# Nanobody variants against actinorhodin polyketide dimerase

The target is actinorhodin polyketide dimerase from *Streptomyces coelicolor*.

Target sequence: MAADQGMLRDAMARVPAGVALVTAHDRGGVPHGFTASSFVSVSMEPPLALVCLARTANSFPVFDSCGEFAVSVLREDHTDLAMRFARKSADKFAGGEFVRTARGATVLDGAVAVVECTVHERYPAGDHIILLGEVQSVHVEEKGVPAVYVDRRFAALCSAAGACPSATGRGVPAHAG

Starting nanobody, numbered sequentially along the chain: QLQLVETGGGLVKPGGSLRLSCVVSGFSISDSAIAWVRQAPGKELEWVSSIFPKLGASYYEDSVKGRFTISTDNAKNTLYLQMSSLKPEDTAVYYCARDEFESIDSGSHHWGQGTQVTVSS

Modelled complex:
Amino acid sequence: MAADQGMLRDAMARVPAGVALVTAHDRGGVPHGFTASSFVSVSMEPPLALVCLARTANSFPVFDSCGEFAVSVLREDHTDLAMRFARKSADKFAGGEFVRTARGATVLDGAVAVVECTVHERYPAGDHIILLGEVQSVHVEEKGVPAVYVDRRFAALCSAAGACPSATGRGVPAHAG
Amino acid sequence: QLQLVETGGGLVKPGGSLRLSCVVSGFSISDSAIAWVRQAPGKELEWVSSIFPKLGASYYEDSVKGRFTISTDNAKNTLYLQMSSLKPEDTAVYYCARDEFESIDSGSHHWGQGTQVTVSS
């Protein structure tokens, strides 16, 4: 492997990103999905968002032909789930964590946010495709701390002073927040 | 432990044919997407073809479509690339590859050592 590609991977690993599950159904109605750190807002009018998918991903043929997909933004405590969908392992949907939306999508119950899209366009991009979706439905949870992926690991969101919030942190005045 | 071993490269004249093989261990190719990629001298790595045995699908880069055929022998856990109508621009080291993760930021790619294909008169 050329050193230039390894350096690019190292640089991209330093960029903090949110983590989401991207899901779609095949023609037989079976759900497929992958973990993405490439979920990006593109436009408000029309409402567009994108994800990137490797051409070598097990689910690529489904996303190459689907008309709709959904994005479930992960909580900080979803690390096992993120790894399940990030690897080429079987039975991604075997747990009881998923529900069907009114539009018929399979999405993660308890995600920080759920965005359902119709496919607007697909763009070839080297060893990936860019999947551009027009947003049809949005759900946002009022609670939950989103997952962050950086330096090839899941990280906690902490204050600028480096302290992480504690469930029992008593040093903060009651009215400070 | 994942291992991929490419063989079958060599020197061939334009218009000729070769079949590349990739013997895989550490996972079943019947359950996983797997690909051929190549790197020409002084060029970046280029995706060539992918196969999705469980979904029954195969994909090809436009410049090789109609000339190359990707296939598997699941009993031997072996991936093949049948190359025909070879051109000088097909000269490259060919690798079989599997990403452990399904996103670009995974940092975990697994390749073999590669096999050299040289197309020259």

Every structure and effect described here comes from computational prediction of the interface, not from measurement.

## Candidate 1: A33Q/D99W

The binder mutations A33Q/D99W rank worse than the start. Both add bulk, in CDR1 and CDR3 respectively, and D99W also removes a negative charge. Neither design has a reliable placement on the target, so contacts cannot explain the result.

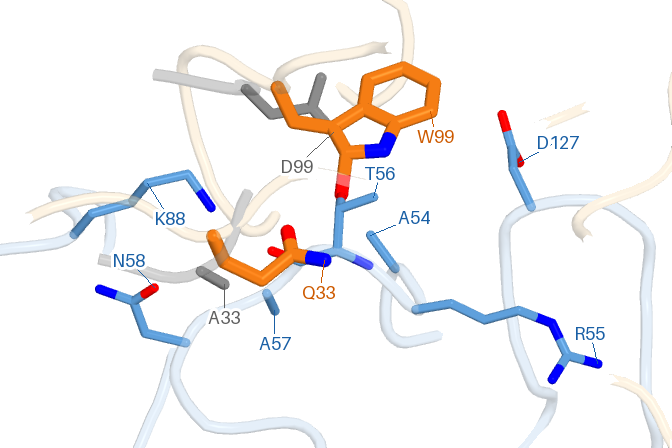
A33Q/D99W near target T56, N58 and K88, with old side chains in gray, new ones in orange and target residues in blue. Throughout, dashed lines are the polar contacts of just the one model drawn; a bond that most other predictions lack is treated as absent in the text.

## Candidate 2: L55W/Y59K

With L55W/Y59K in CDR2, the design ranks worse than the start. One position gains a large ring system, while the other trades a ring for a positive charge. The pose stays uncertain, and the two effects cannot be separated.

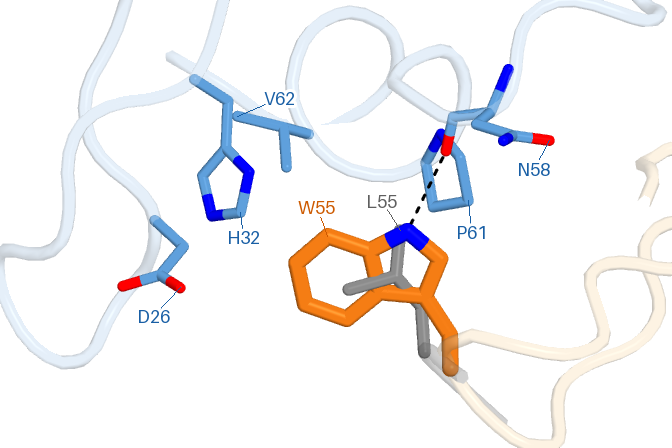
L55W with target H32, P61 and V62.

## Candidate 3: F52Y/E102V

F52Y/E102V is predicted to destabilize the complex relative to the start. It adds a hydroxyl in CDR2 and replaces a CDR3 carboxylate with a branched hydrophobic group. There is no dependable structure from which to read a cause.

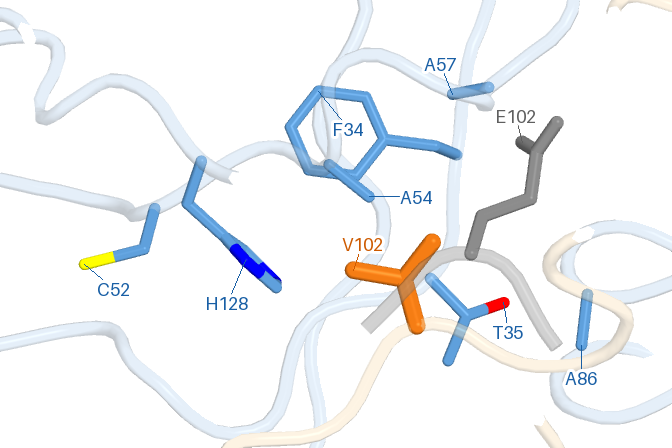
E102V with target F34, A57 and A86.

## Candidate 4: R98I

R98I ranks slightly worse, leaving the start as the running best. The base of CDR3 loses a positive charge, but the binder's placement is too doubtful to link this to a contact.

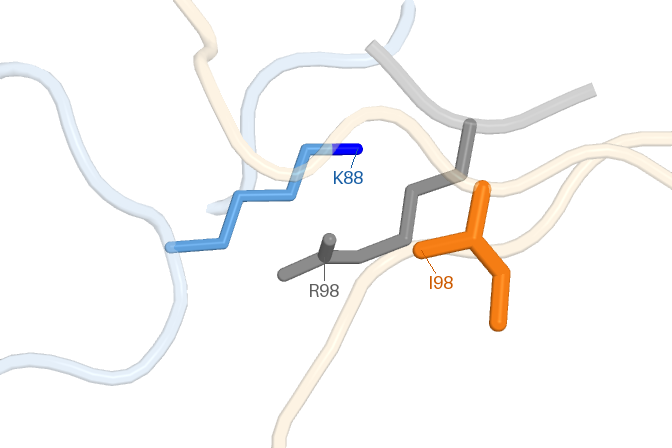
R98I with target K88.

## Candidate 5: I104L

I104L ranks far better than the start and becomes the running best. The binder now has a well-defined pose, in which L104 of CDR3 rests against target T35, A86 and Y149 and its backbone hydrogen-bonds to Y149. Leucine and isoleucine are equal in size but branch differently, so moving the branch away from the backbone may let the loop fit this patch.

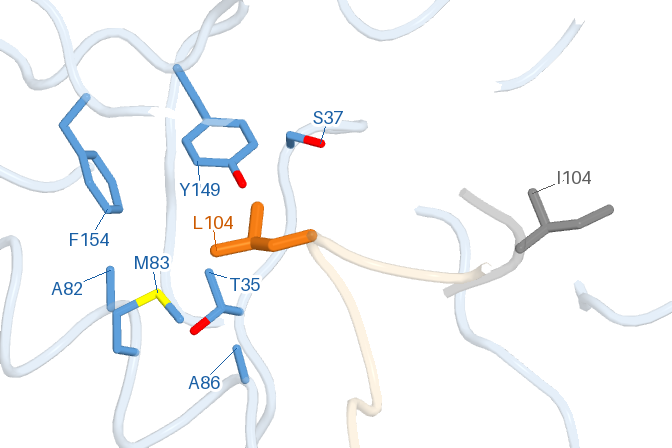
I104L with target T35, A86 and Y149, the old binder superimposed on the new pose.

## Candidate 6: F52H

Adding F52H leaves the ranking about level, and it is not kept. In CDR2, F52 lies against target N58, F60 and P61. Histidine holds on to F60 and P61, touches T56 and hydrogen-bonds to the backbone of target R55 and A57. Losses elsewhere, including the bond from binder D99 to target T56, may offset these gains.

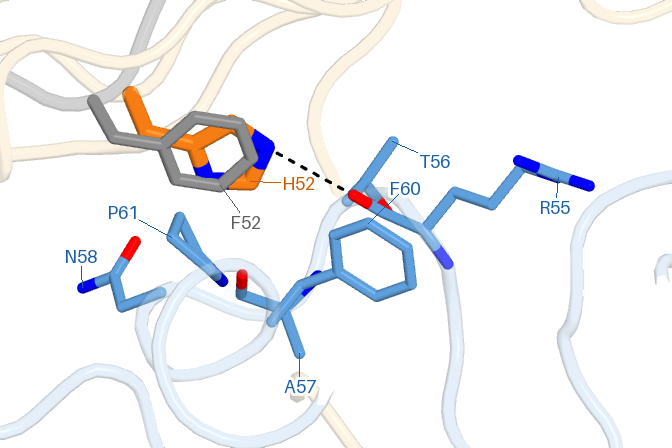
F52H with target R55, A57, F60 and P61.

## Candidate 7: S103N/S108Y

The CDR3 pair S103N/S108Y is predicted to stabilize the complex, and both mutations join I104L in the running best. Binder S103 hydrogen-bonds to the backbone of target T35. The longer asparagine keeps that bond, adds others to the backbone of target C52 and A54, and fits against F34 and L53. An amide suits exposed backbone because it both donates and accepts hydrogen bonds.

Binder S108 has no consistent partner, whereas Y108 reaches target T56. Either mutation, or both, could account for the gain.

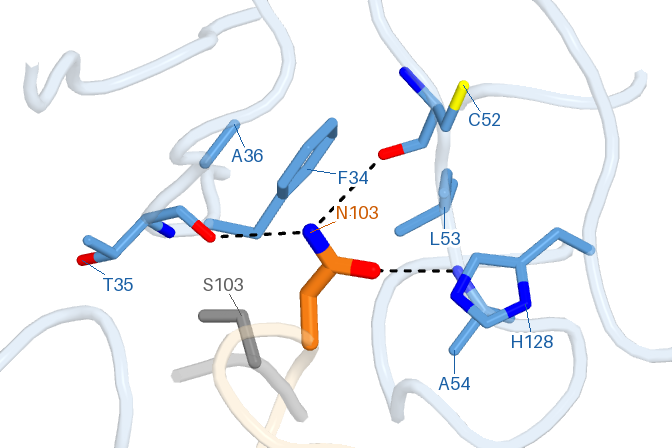
S103N with target F34, T35, C52, L53 and A54.

## Candidate 8: F52H

On the updated running best, F52H makes little difference to the ranking and is set aside. Histidine retains phenylalanine's contacts with target N58, F60 and P61 and bonds to the backbone of target R55 and A57. However, binder L55 loses target V62 and binder D99 loses target T56, which suggests an even trade.

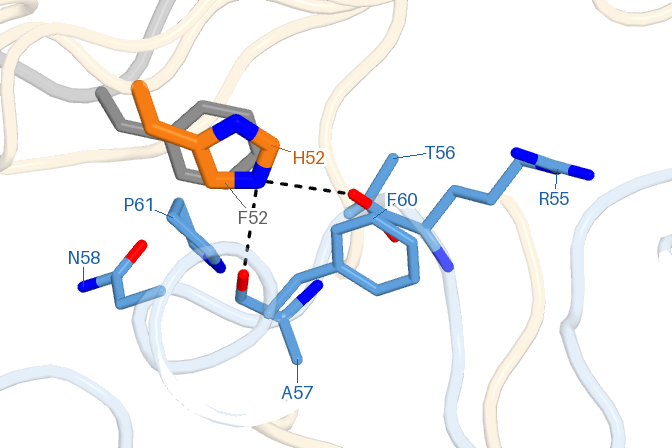
F52H with target R55, A57, N58, F60 and P61.

## Candidate 9: L55F

L55F ranks worse than the running best. This CDR2 leucine sits against target P61 and V62, and phenylalanine also reaches target H32. Its neighbors give ground: binder D31 and F52 lose contacts with target N58, and binder Y59 leaves target P61. The larger ring may shift the surrounding loops enough to outweigh its own gain.

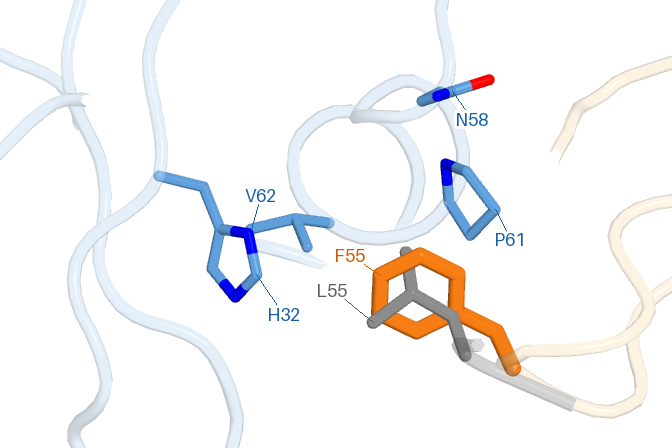
L55F with target H32, P61 and V62.

## Candidate 10: E102I

E102I is predicted to destabilize the complex severely. In the running best, E102 of CDR3 forms a salt bridge with target K92 and hydrogen-bonds to N58, S59 and A86. With isoleucine, the binder can no longer be placed reliably. A hydrocarbon side chain cannot replace a carboxylate's polar bonds, so the acid probably anchors the loop.

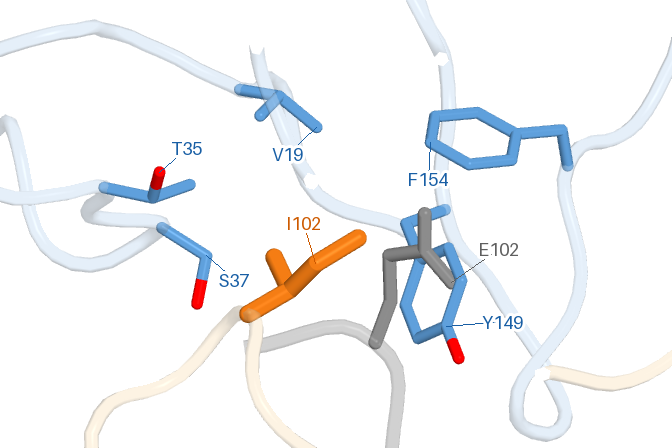
E102I with target T35, S37 and Y149, the old binder superimposed on the new pose.

## Candidate 11: N103D/H109Y

Together, the CDR3 mutations N103D/H109Y rank far worse than the running best. D103 keeps target F34 and bonds to H128, but gives up L53 and the bonds to the backbone of T35, C52 and A54. Binder Y109 meets target T56, where histidine has no lasting contact. Aspartate lacks asparagine's side-chain hydrogen-bond donor, a plausible cause that this pair does not isolate.

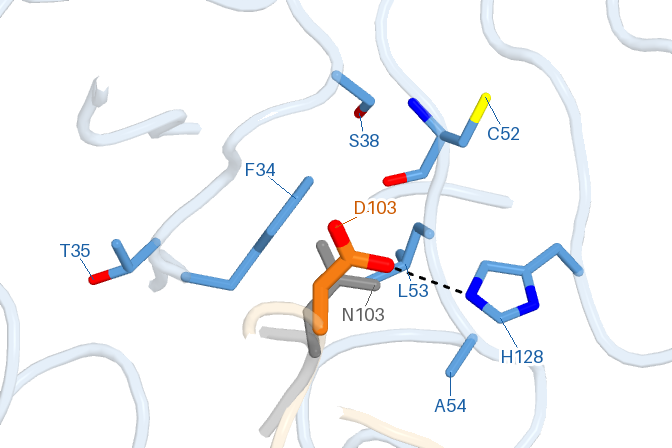
N103D with target F34, T35, A54 and H128.

## Candidate 12: S32D/H109Y

The ranking is essentially unchanged by S32D/H109Y, and neither mutation is kept. In CDR1, S32 only grazes target N58 and K88, while aspartate bonds to the former and leans on the latter. Binder Y109 again reaches target T56, but binder D31 loses its backbone bond to N58. Tolerance of H109Y here points toward N103D as the main liability in candidate 11.

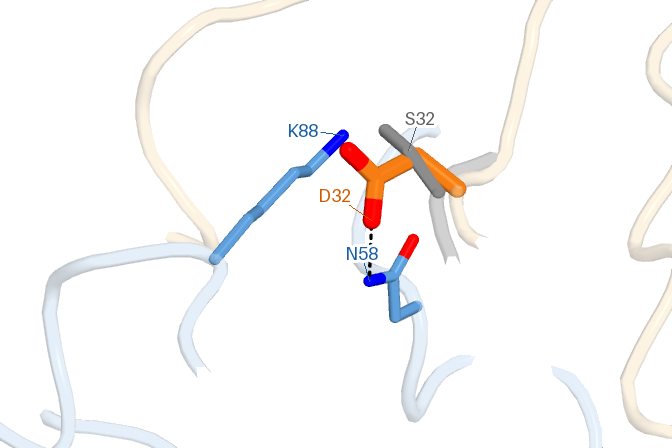
S32D with target N58 and K88.

## Candidate 13: F101W

F101W ranks on a par with the running best, which stands. F101 in CDR3 just brushes target A86 and K88, whereas tryptophan spreads across M83, A86, R87, V172 and P173. Meanwhile, binder D105 exchanges its contacts with target Y149 for a salt bridge to R9. Covering more surface brings no net predicted benefit.

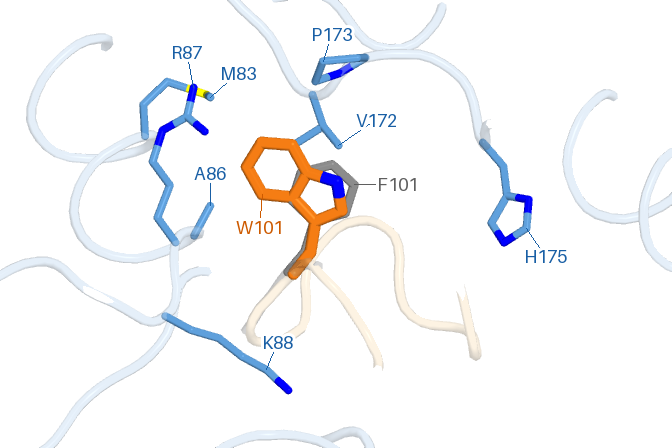
F101W with target M83, A86, R87, V172 and P173.

## Candidate 14: L55F/D99G

L55F/D99G ranks about the same as the running best and is not carried forward. Binder F55 again adds target H32. In CDR3, G99 loses aspartate's contacts with target T56 but keeps the backbone bond to K88. Since L55F alone ranks worse, glycine may compensate, perhaps by letting the loop adjust.

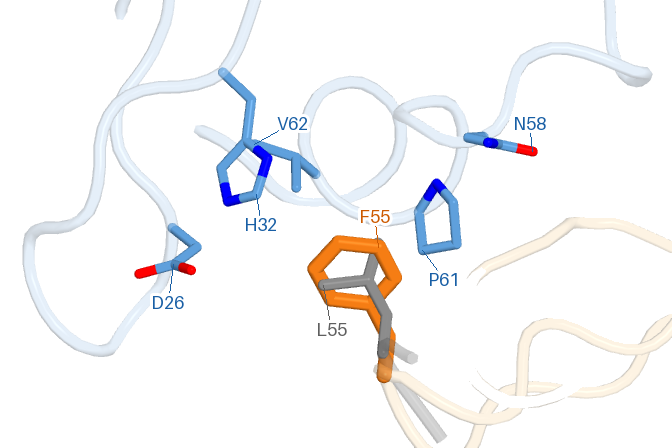
L55F with target H32, N58, P61 and V62.

## Candidate 15: F101G/E102D

F101G/E102D ranks better, and both CDR3 mutations enter the running best. Glycine removes a ring that makes only glancing contact, and its backbone hydrogen-bonds to target K88. The shorter acid at 102 retains the salt bridge to target K92 and the bonds to the backbone of N58 and A86. It leaves target F34 and S59 and now lies against R87 and K88.

A flexible glycine beside a compact acid may fit this target loop more closely, even though binder N103 loses its bond to target C52. Neither mutation is tested alone.

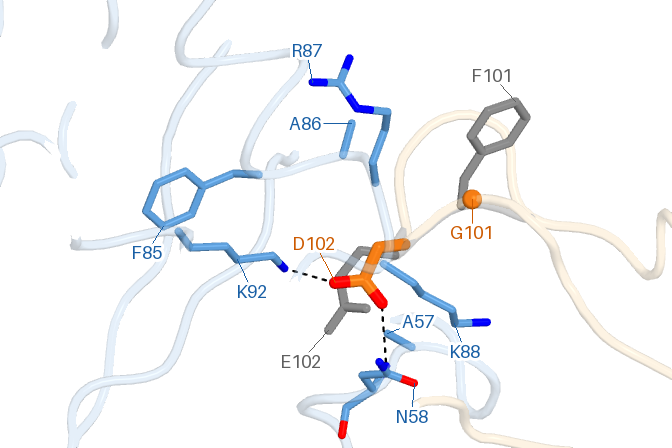
F101G/E102D with target N58, A86, R87, K88 and K92.

## Candidate 16: A57K

A large destabilization is predicted for binder A57K. Both alanine and lysine touch target P61 from CDR2, but other contacts rearrange: binder L55 loses target V62, and the hydrogen bonds from binder Y59 to target D64 and binder D31 to target N58 disappear. The long, charged side chain may be hard to accommodate without displacing CDR2.

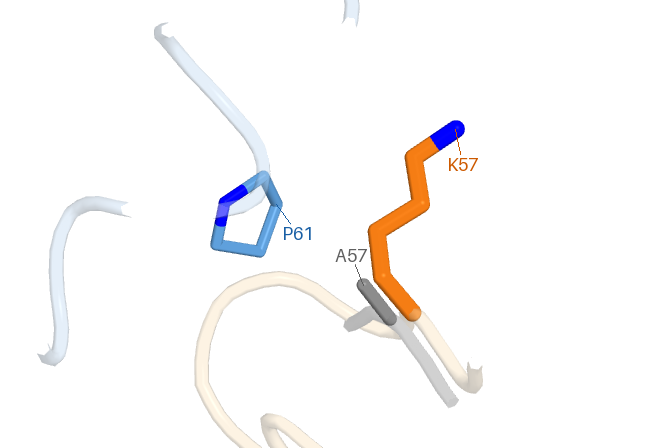
Binder A57K with target P61.

## Candidate 17: D99S/N103D

D99S/N103D ranks far worse than the running best. Before these CDR3 mutations, D99 engages target T56 and K88, and N103 bonds to the backbone of target T35 and A54. Afterward, the pose is too uncertain to assign contacts. Given candidate 11 and the tolerance of glycine at 99 in candidate 14, N103D is the likelier cause, though D99S may contribute.

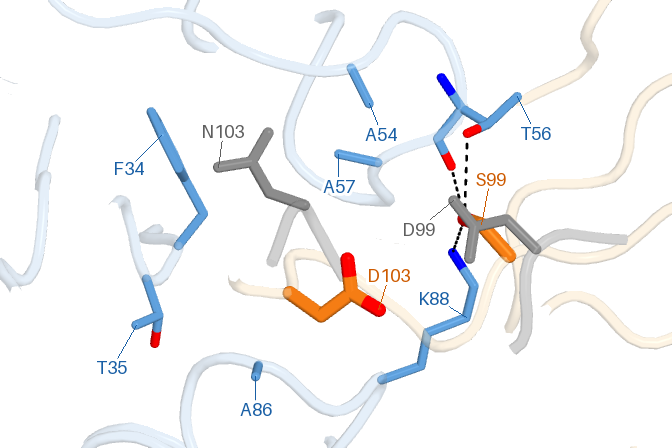
D99S/N103D with target T35, A54, T56 and K88.

## Overall best design

The best design is candidate 15, which carries F101G/E102D/S103N/I104L/S108Y. It ranks far better than the start, and its interface is predicted with confidence.

Final sequence: QLQLVETGGGLVKPGGSLRLSCVVSGFSISDSAIAWVRQAPGKELEWVSSIFPKLGASYYEDSVKGRFTISTDNAKNTLYLQMSSLKPEDTAVYYCARDEGDNLDSGYHHWGQGTQVTVSS

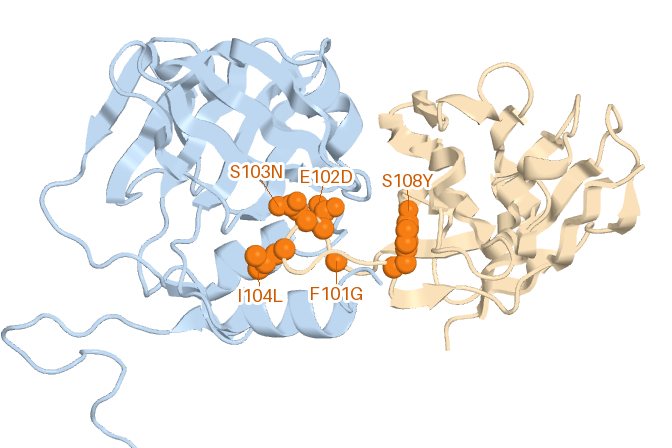
The whole final complex, with the target in pale blue, the binder in pale orange and side chains that differ from the start as orange spheres.

## What this target wants from a binder

The predictions favor an interface built around binder positions 102 to 104 in CDR3. Position 102 suits an acid that reaches target K92 and the N58 backbone. Position 103 suits a neutral amide facing the backbone of target T35 and A54. At 104, leucine against target T35, A86 and Y149 is strongly preferred to isoleucine. Glycine at 101 and tyrosine at 108 belong to favorable pairs, although their individual contributions are unresolved.

In CDR2, the favored arrangement places binder F52, L55, A57 and Y59 around target P61, with histidine an even substitute at 52.

The predictions argue against a branched hydrophobic residue at 102, lysine at 57, phenylalanine at 55 on its own and, probably, aspartate at 103. Extra contacts at one residue often coincide with losses elsewhere, so a mutation is best judged across the whole modelled interface.